# Editing a minibinder against the antitoxin HicB

The target was the bacterial antitoxin HicB.

Target sequence: MDYQYPAQLTKLDNGSVMAEFRDVPEALTHGADEENALTWARDALLVALSGYMDDRRPIPPPTKPKRGEPVVEVPPLQAMKLAIYQAMLEQQVTQATLGEQMGIDGRQVRRILDLDHNTRIDHLLRALDVLGKRISVAISNAA

Starting binder: DKFLDLMDKLHDQSEFFTNLVKDPDFDADREDVEEIFDDFAEEFDEAMEELKEAGASPKNLEILERRFRQLKRIFKRLMKKIDENQ

In silico complex, binder last:
Amino acid sequence: MDYQYPAQLTKLDNGSVMAEFRDVPEALTHGADEENALTWARDALLVALSGYMDDRRPIPPPTKPKRGEPVVEVPPLQAMKLAIYQAMLEQQVTQATLGEQMGIDGRQVRRILDLDHNTRIDHLLRALDVLGKRISVAISNAA
Amino acid sequence: DKFLDLMDKLHDQSEFFTNLVKDPDFDADREDVEEIFDDFAEEFDEAMEELKEAGASPKNLEILERRFRQLKRIFKRLMKKIDENQ
């Protein structure tokens, strides 16, 4: 699953811009202009998705962007954490079981599943490997 | 404009809590953070009642409620971080 969510922008009366996500309705913010609003929209998206993890809910799949909709990407390390969480949910793997399979304690497992914690990529790759998941990386031109 | 003022207040409070969540040197008293949120929640409820009395559209009230629920989620993440550091 790609964690790229189309945003819906609405210009407010004072010229500021509201940003929301039809796929993640809990994520809503605003900014001084379109660029500023999209910057804060990424934070709002991550906060909302963290709430899904806390509530043990499936991560909402993104829909295809409509014409003119910008796309907000979850940063790579957080996307890996969401993928680990989703795999655990699908396979009914508990945090205790993941910790046992990785040889780490419960605090370290909670950090892997914490979107605010700066977890080393090799720990995230190991968690994905234990869950039978592989990641591929694609680099494209920005233009 | 009372709607936009409240949206800005929600944003500022969210930014304050978000910066605390992201701070690697975070050290905050649980009671102080709870009081900040409780004071804001009371202010928010009062502002919402004023907006309802002034005839604010149901759509605008719903937008504000959604934004406040997001602030509450940020607050819960901050409380979780405080509890883990104790």

All structures and binding outcomes here were predicted by computer, not measured in experiments.

## Round 1: L4D

In the binder's first helix, Leu4 rested against the target's Leu12 and Asn14. Replacing it with aspartate was inferior by the score. Asp4 only grazed those residues and neighbouring Asp13, so the edit probably traded a useful nonpolar contact for an unwelcome meeting of negative charges.

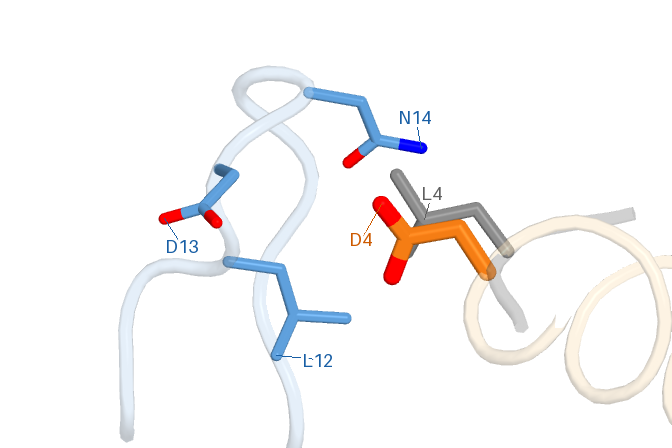
L4D beside the target's Leu12, Asp13 and Asn14, with the old side chain gray, the new one orange and target residues blue. These views use one predicted model apiece and draw its polar contacts as dashes; some don't hold up in repeat predictions, and the text doesn't count them.

## Round 2: Q70Y

Gln70, in the binder's third helix, lay against the target's Ala44 and hydrogen-bonded to its backbone. Tyrosine here left the score about level. The ring touched the target's Ala44 and Val47, and the hydrogen bond moved to Asp43, apparently an even exchange.

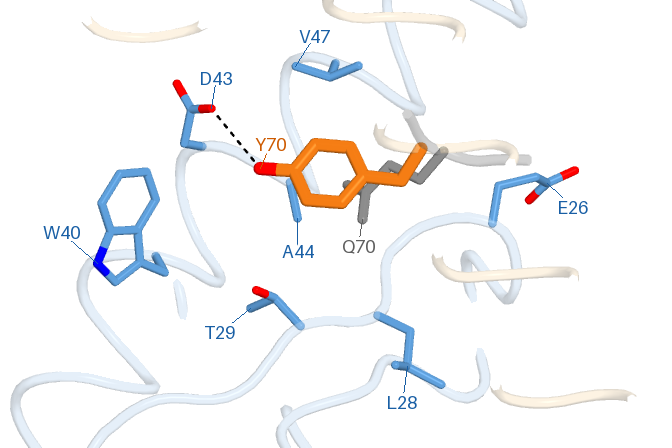
Q70Y with the target's Asp43, Ala44 and Val47.

## Round 3: R66K + I74V

The binder's Arg66 held the target in three ways: a salt bridge to Glu20, a hydrogen bond to the Pro25 backbone and contact with Leu28. Its Ile74 sat on the target's Val47. Swapping in lysine and valine made little difference to the score. Lys66 merely brushed Pro25, while Val74 kept the Val47 contact. One edit may have offset the other, but the pair could not show that.

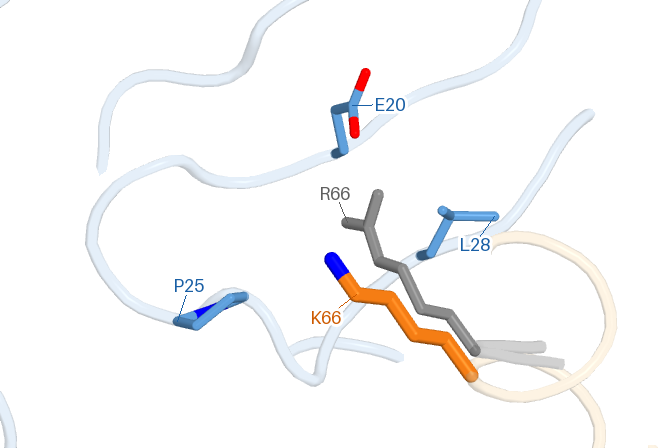
R66K near the target's Glu20, Pro25 and Leu28.

## Round 4: D8E

The binder's Asp8 hydrogen-bonded to the target's His30. Lengthened to glutamate, it scored much like the parent sequence. Glu8 made the same bond, suggesting that either acid could reach.

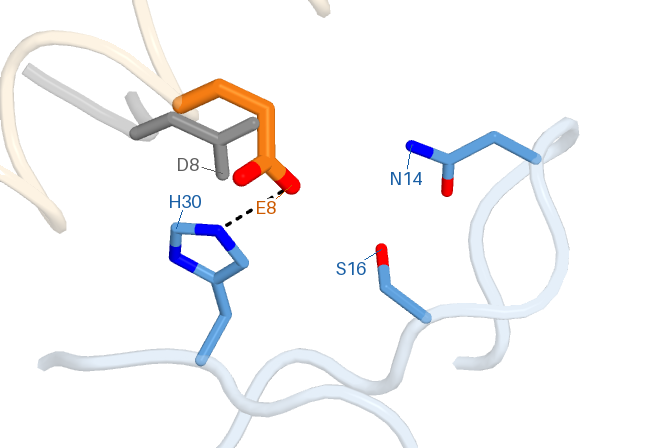
D8E with the target's Asn14, Ser16 and His30.

## Round 5: E84Q

Near the binder's C-terminus, Glu84 lay close to another negative charge, the target's Asp114. Neutral glutamine was neither superior nor inferior by the score. It hardly reached Asp114, and the repulsion it removed had probably been mild.

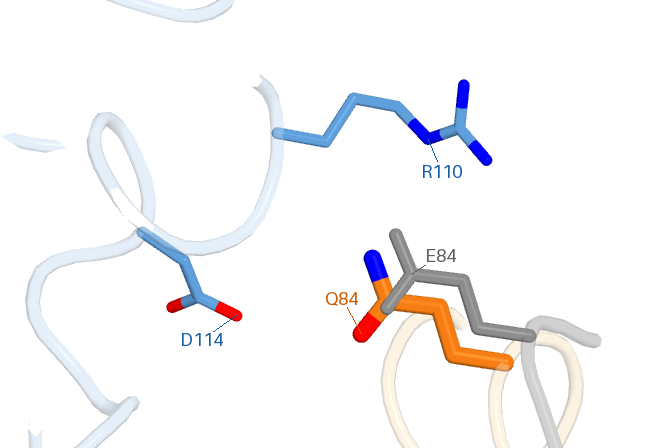
E84Q near the target's Arg110 and Asp114.

## Round 6: R73L

Arg73, in the binder's third helix, leaned on the target's Glu26 without forming a salt bridge. The leucine variant proved superior by the score and became the parent sequence. Leu73 settled against the target's Val47 instead. A shorter, uncharged side chain may have suited this largely nonpolar stretch of target helix better.

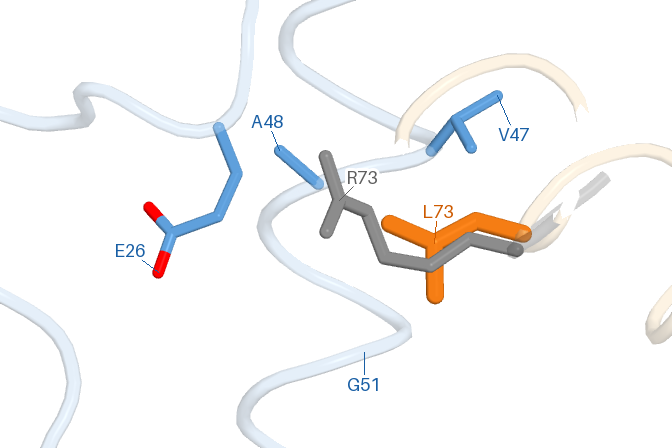
R73L with the target's Glu26, Val47, Ala48 and Gly51.

## Round 7: K2L

The binder's Lys2 had no lasting contact with the target. With leucine in its place, the score hardly moved. Leu2 also stayed clear of the interface, which likely explained the indifference.

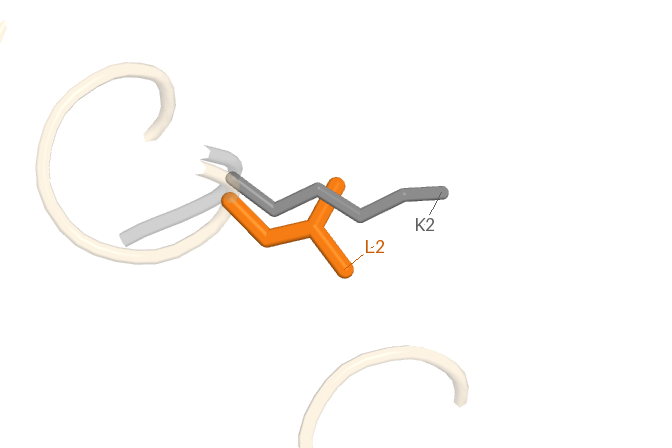
K2L, with no target residue close enough to draw.

## Round 8: E15I + L73D

The binder's Glu15 lay on the target's Trp40, and its Leu73 on Val47. Changing them to isoleucine and aspartate gave a design that was far inferior by the score. Ile15 still touched Trp40, but Asp73 all but lost Val47. A negative charge beside a nonpolar patch on an already acidic surface was the likelier culprit, though the two edits were not separated.

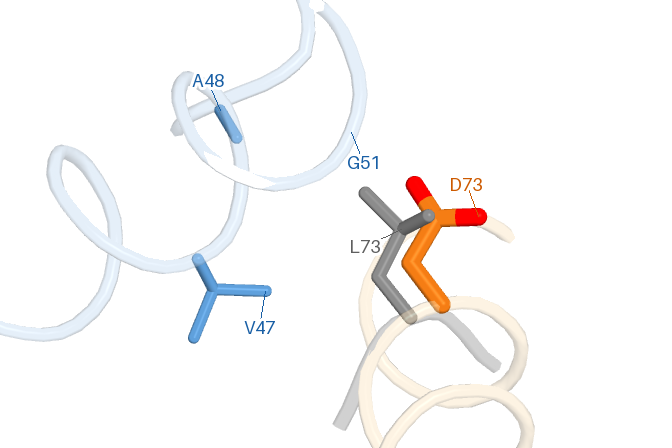
L73D beside the target's Val47, Ala48 and Gly51.

## Round 9: R66M + I74M

Methionine replaced both the binder's Arg66, which engaged the target's Glu20, Pro25 and Leu28, and its Ile74, which touched Val47. By the score, the result was markedly inferior. Met66 lay against Pro25 and Leu28 but formed neither the salt bridge nor the backbone hydrogen bond, and Met74 stayed on Val47. Lys66 had lost those bonds too without a net penalty, so the missing positive charge, the longer side chain at 74, or both may have mattered.

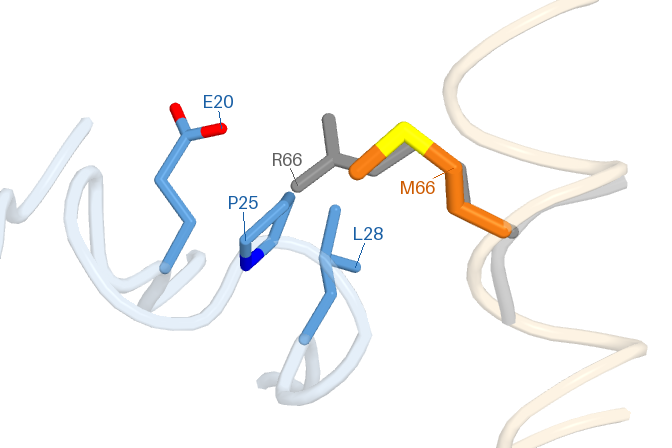
R66M with the target's Glu20, Pro25 and Leu28.

## Round 10: D8E + R66G

This round turned the binder's Asp8, partner of the target's His30, into glutamate, and Arg66, partner of Glu20, Pro25 and Leu28, into glycine. The pair came out inferior by the score. Glu8 now only skimmed the target's Asn14 and His30, and Gly66 made no stable contact. Since D8E alone had been harmless, suspicion fell on glycine, which removed the charge and also tends to destabilize helices.

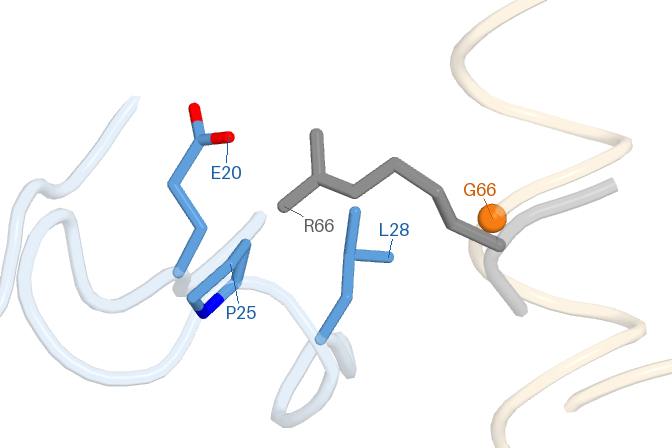
R66G near the target's Glu20, Pro25 and Leu28.

## Round 11: R67W

The binder's Arg67 lay along the target's Leu28 and hydrogen-bonded to its backbone. Tryptophan there was inferior to the parent sequence by the score. It covered more of the target strand, from Leu28 through His30, but made no hydrogen bond, and the binder's Ile63 and Arg66 both came off Leu28. The broader contact apparently did not make up for these losses.

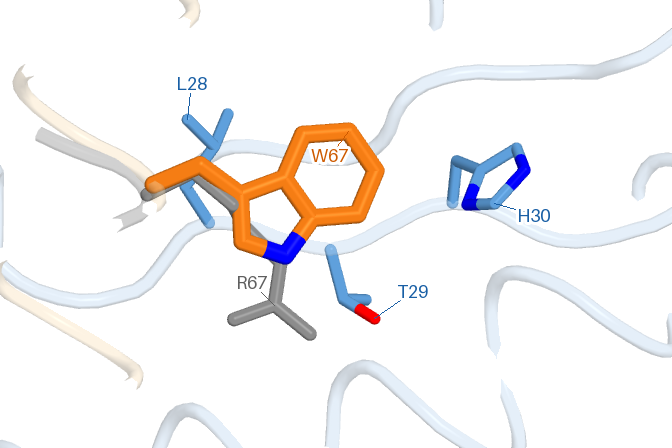
R67W against the target's Leu28, Thr29 and His30.

## Round 12: R77Y

The binder's Arg77 rested on the target's Val47 and formed a salt bridge with Asp116. Substituting tyrosine left the design far inferior by the score. Tyr77 had plenty of partners, touching the target's Ser50 and Asp116 and hydrogen-bonding to Asp114 and Asp116. Yet the salt bridge was gone, and both it and the binder's Leu73 had left Val47. Neutral hydrogen bonds seemed a poor substitute for a positive charge beside this acidic loop.

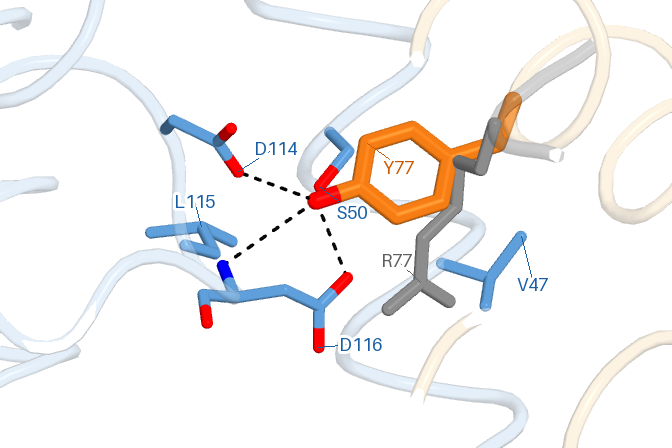
R77Y with the target's Val47, Ser50, Asp114 and Asp116.

## Round 13: L73Q

The binder's Leu73, which sat on the target's Val47, was changed to glutamine. The score could scarcely tell the two apart, and leucine stayed. Gln73 kept Val47, reached the target's Gly51 and hydrogen-bonded to Ser50 and Asp54. The position therefore seemed to prefer an uncharged side chain of moderate size, whether polar or nonpolar.

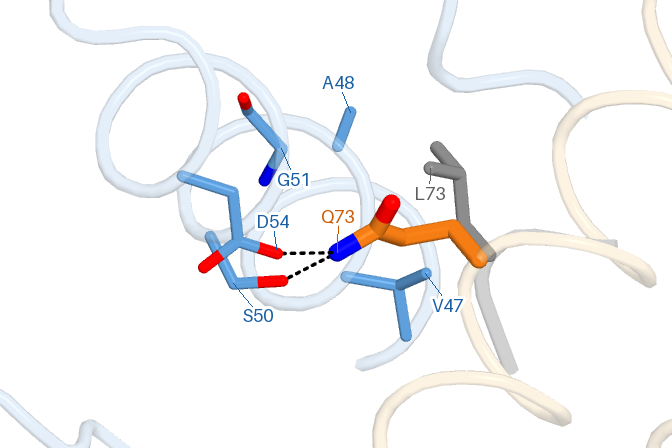
L73Q among the target's Val47, Ser50, Gly51 and Asp54.

## Round 14: I74V

The binder's Ile74, in contact with the target's Val47, was trimmed to valine, this time alone. This was superior by the score, and the edit joined R73L in the parent sequence. Val74 still met Val47, although Leu73 no longer did. Meanwhile the binder's Arg77 gained a salt bridge to the target's Asp43 and settled against Asp116. Removing one carbon may have let the helix seat more comfortably. In hindsight, valine might also have masked a cost of R66K in round 3.

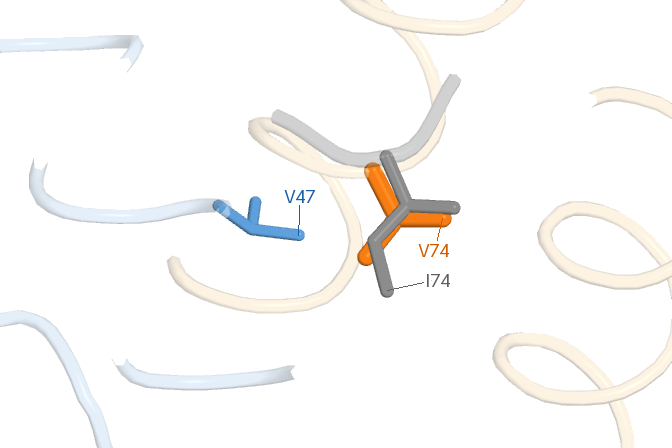
I74V beside the target's Val47.

## Round 15: E15V

Valine replaced the binder's Glu15, which lay against the target's Trp40. The design tied, roughly, with the parent sequence by the score. Val15 kept the contact, suggesting that Trp40 did not need an acidic neighbour and pointing further toward L73D as the problem in round 8. The binder's Arg77 lost both of its new contacts at no evident cost, so they probably did not explain the previous gain.

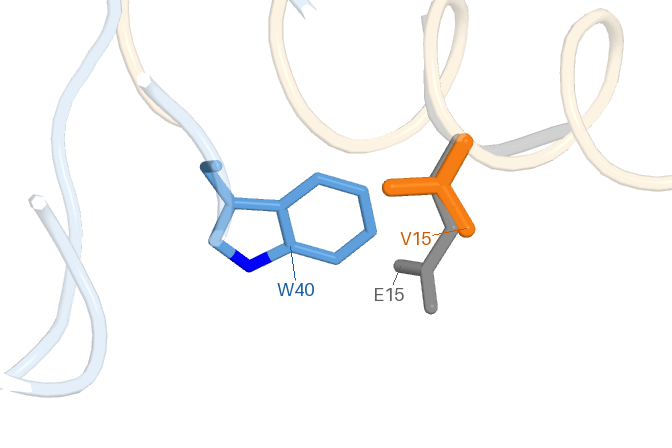
E15V against the target's Trp40.

## Round 16: R67D

The binder's Arg67, which touched the target's Leu28 and bonded to its backbone, became aspartate. The score placed this variant as inferior. Asp67 still touched Leu28 but lost the hydrogen bond. As with tryptophan, the absence of a bond to this strand may have hurt, and extra negative charge probably did not help against an acidic target.

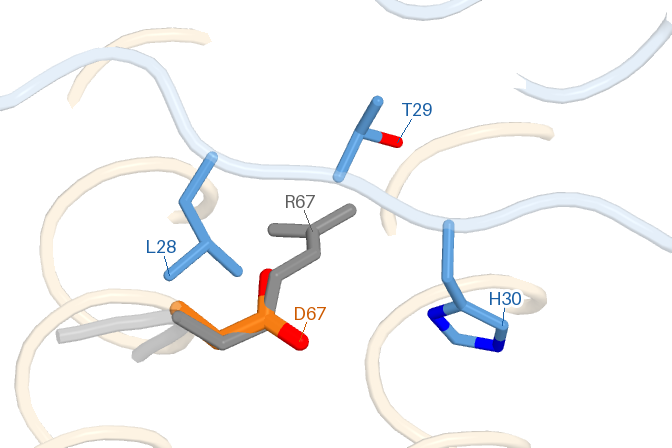
R67D with the target's Leu28, Thr29 and His30.

## Round 17: L20M + R67Y

The binder's Leu20, which had no consistent target contact, became methionine, and Arg67, bonded to the target's Leu28 backbone, became tyrosine. Together they were superior by the score, and both were kept. Met20 remained away from the target. Tyr67 spanned Leu28, Thr29 and His30 as tryptophan had, but it also hydrogen-bonded to Thr29 and His30, including the His30 backbone. The binder's first helix gained contacts too, with Met7 reaching the target's Met18, His11 the His30 backbone and Thr18 the Trp40 side chain. A ring that could also hydrogen-bond to the strand was the likelier source of the gain, though an indirect effect of Met20 could not be excluded.

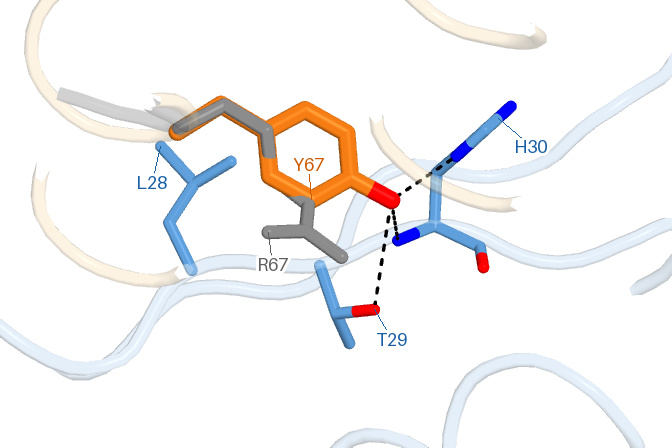
R67Y along the target's Leu28, Thr29 and His30.

## The final design

The best design carried L20M + R67Y + R73L + I74V. It was far superior to the starting binder by the score, and its interface was predicted with confidence.

Final binder: DKFLDLMDKLHDQSEFFTNMVKDPDFDADREDVEEIFDDFAEEFDEAMEELKEAGASPKNLEILERYFRQLKLVFKRLMKKIDENQ

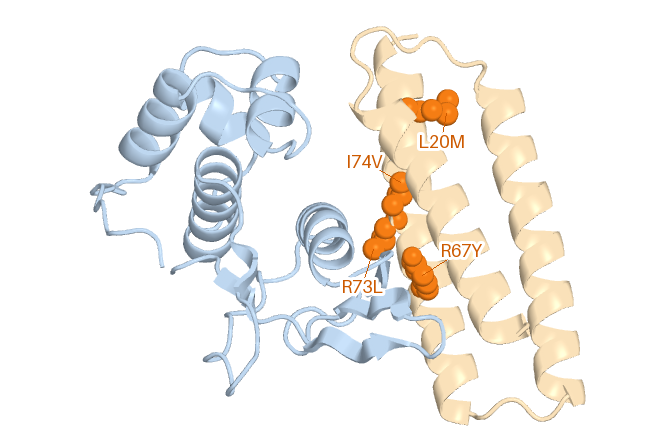
The final complex, with the target pale blue, the binder pale orange and the side chains changed from the start shown as orange spheres.

## What HicB wants from a binder

The predictions favored a binder that met HicB with its first and third helices. In the first, Leu4 supplied a nonpolar contact with the target's Leu12. The binder's Met7, Asp8 and His11 gathered around the target's His30, and Lys22 paired with Asp43, though of these four only Asp8 was varied. Position 8 accepted either acid, and position 15 accepted glutamate or valine against the target's Trp40.

In the third helix, the predictions favored positive charge at 66 and 77, where arginines faced the target's Glu20 and Asp116. Position 67 did best with a side chain that both lay along the target's Leu28 to His30 strand and hydrogen-bonded to it, notably tyrosine, tested only alongside L20M. Near the target's Val47, the preferences were an uncharged leucine or glutamine at 73 and a compact valine at 74. The edits tried at 2, 70 and 84 mattered little.

The predictions argued against aspartate at 4, 67 and probably 73, and against giving up the charge at 77 or, less certainly, at 66. They also warned against bulky rings that add contacts while displacing existing ones, as tryptophan did at 67 and tyrosine did at 77.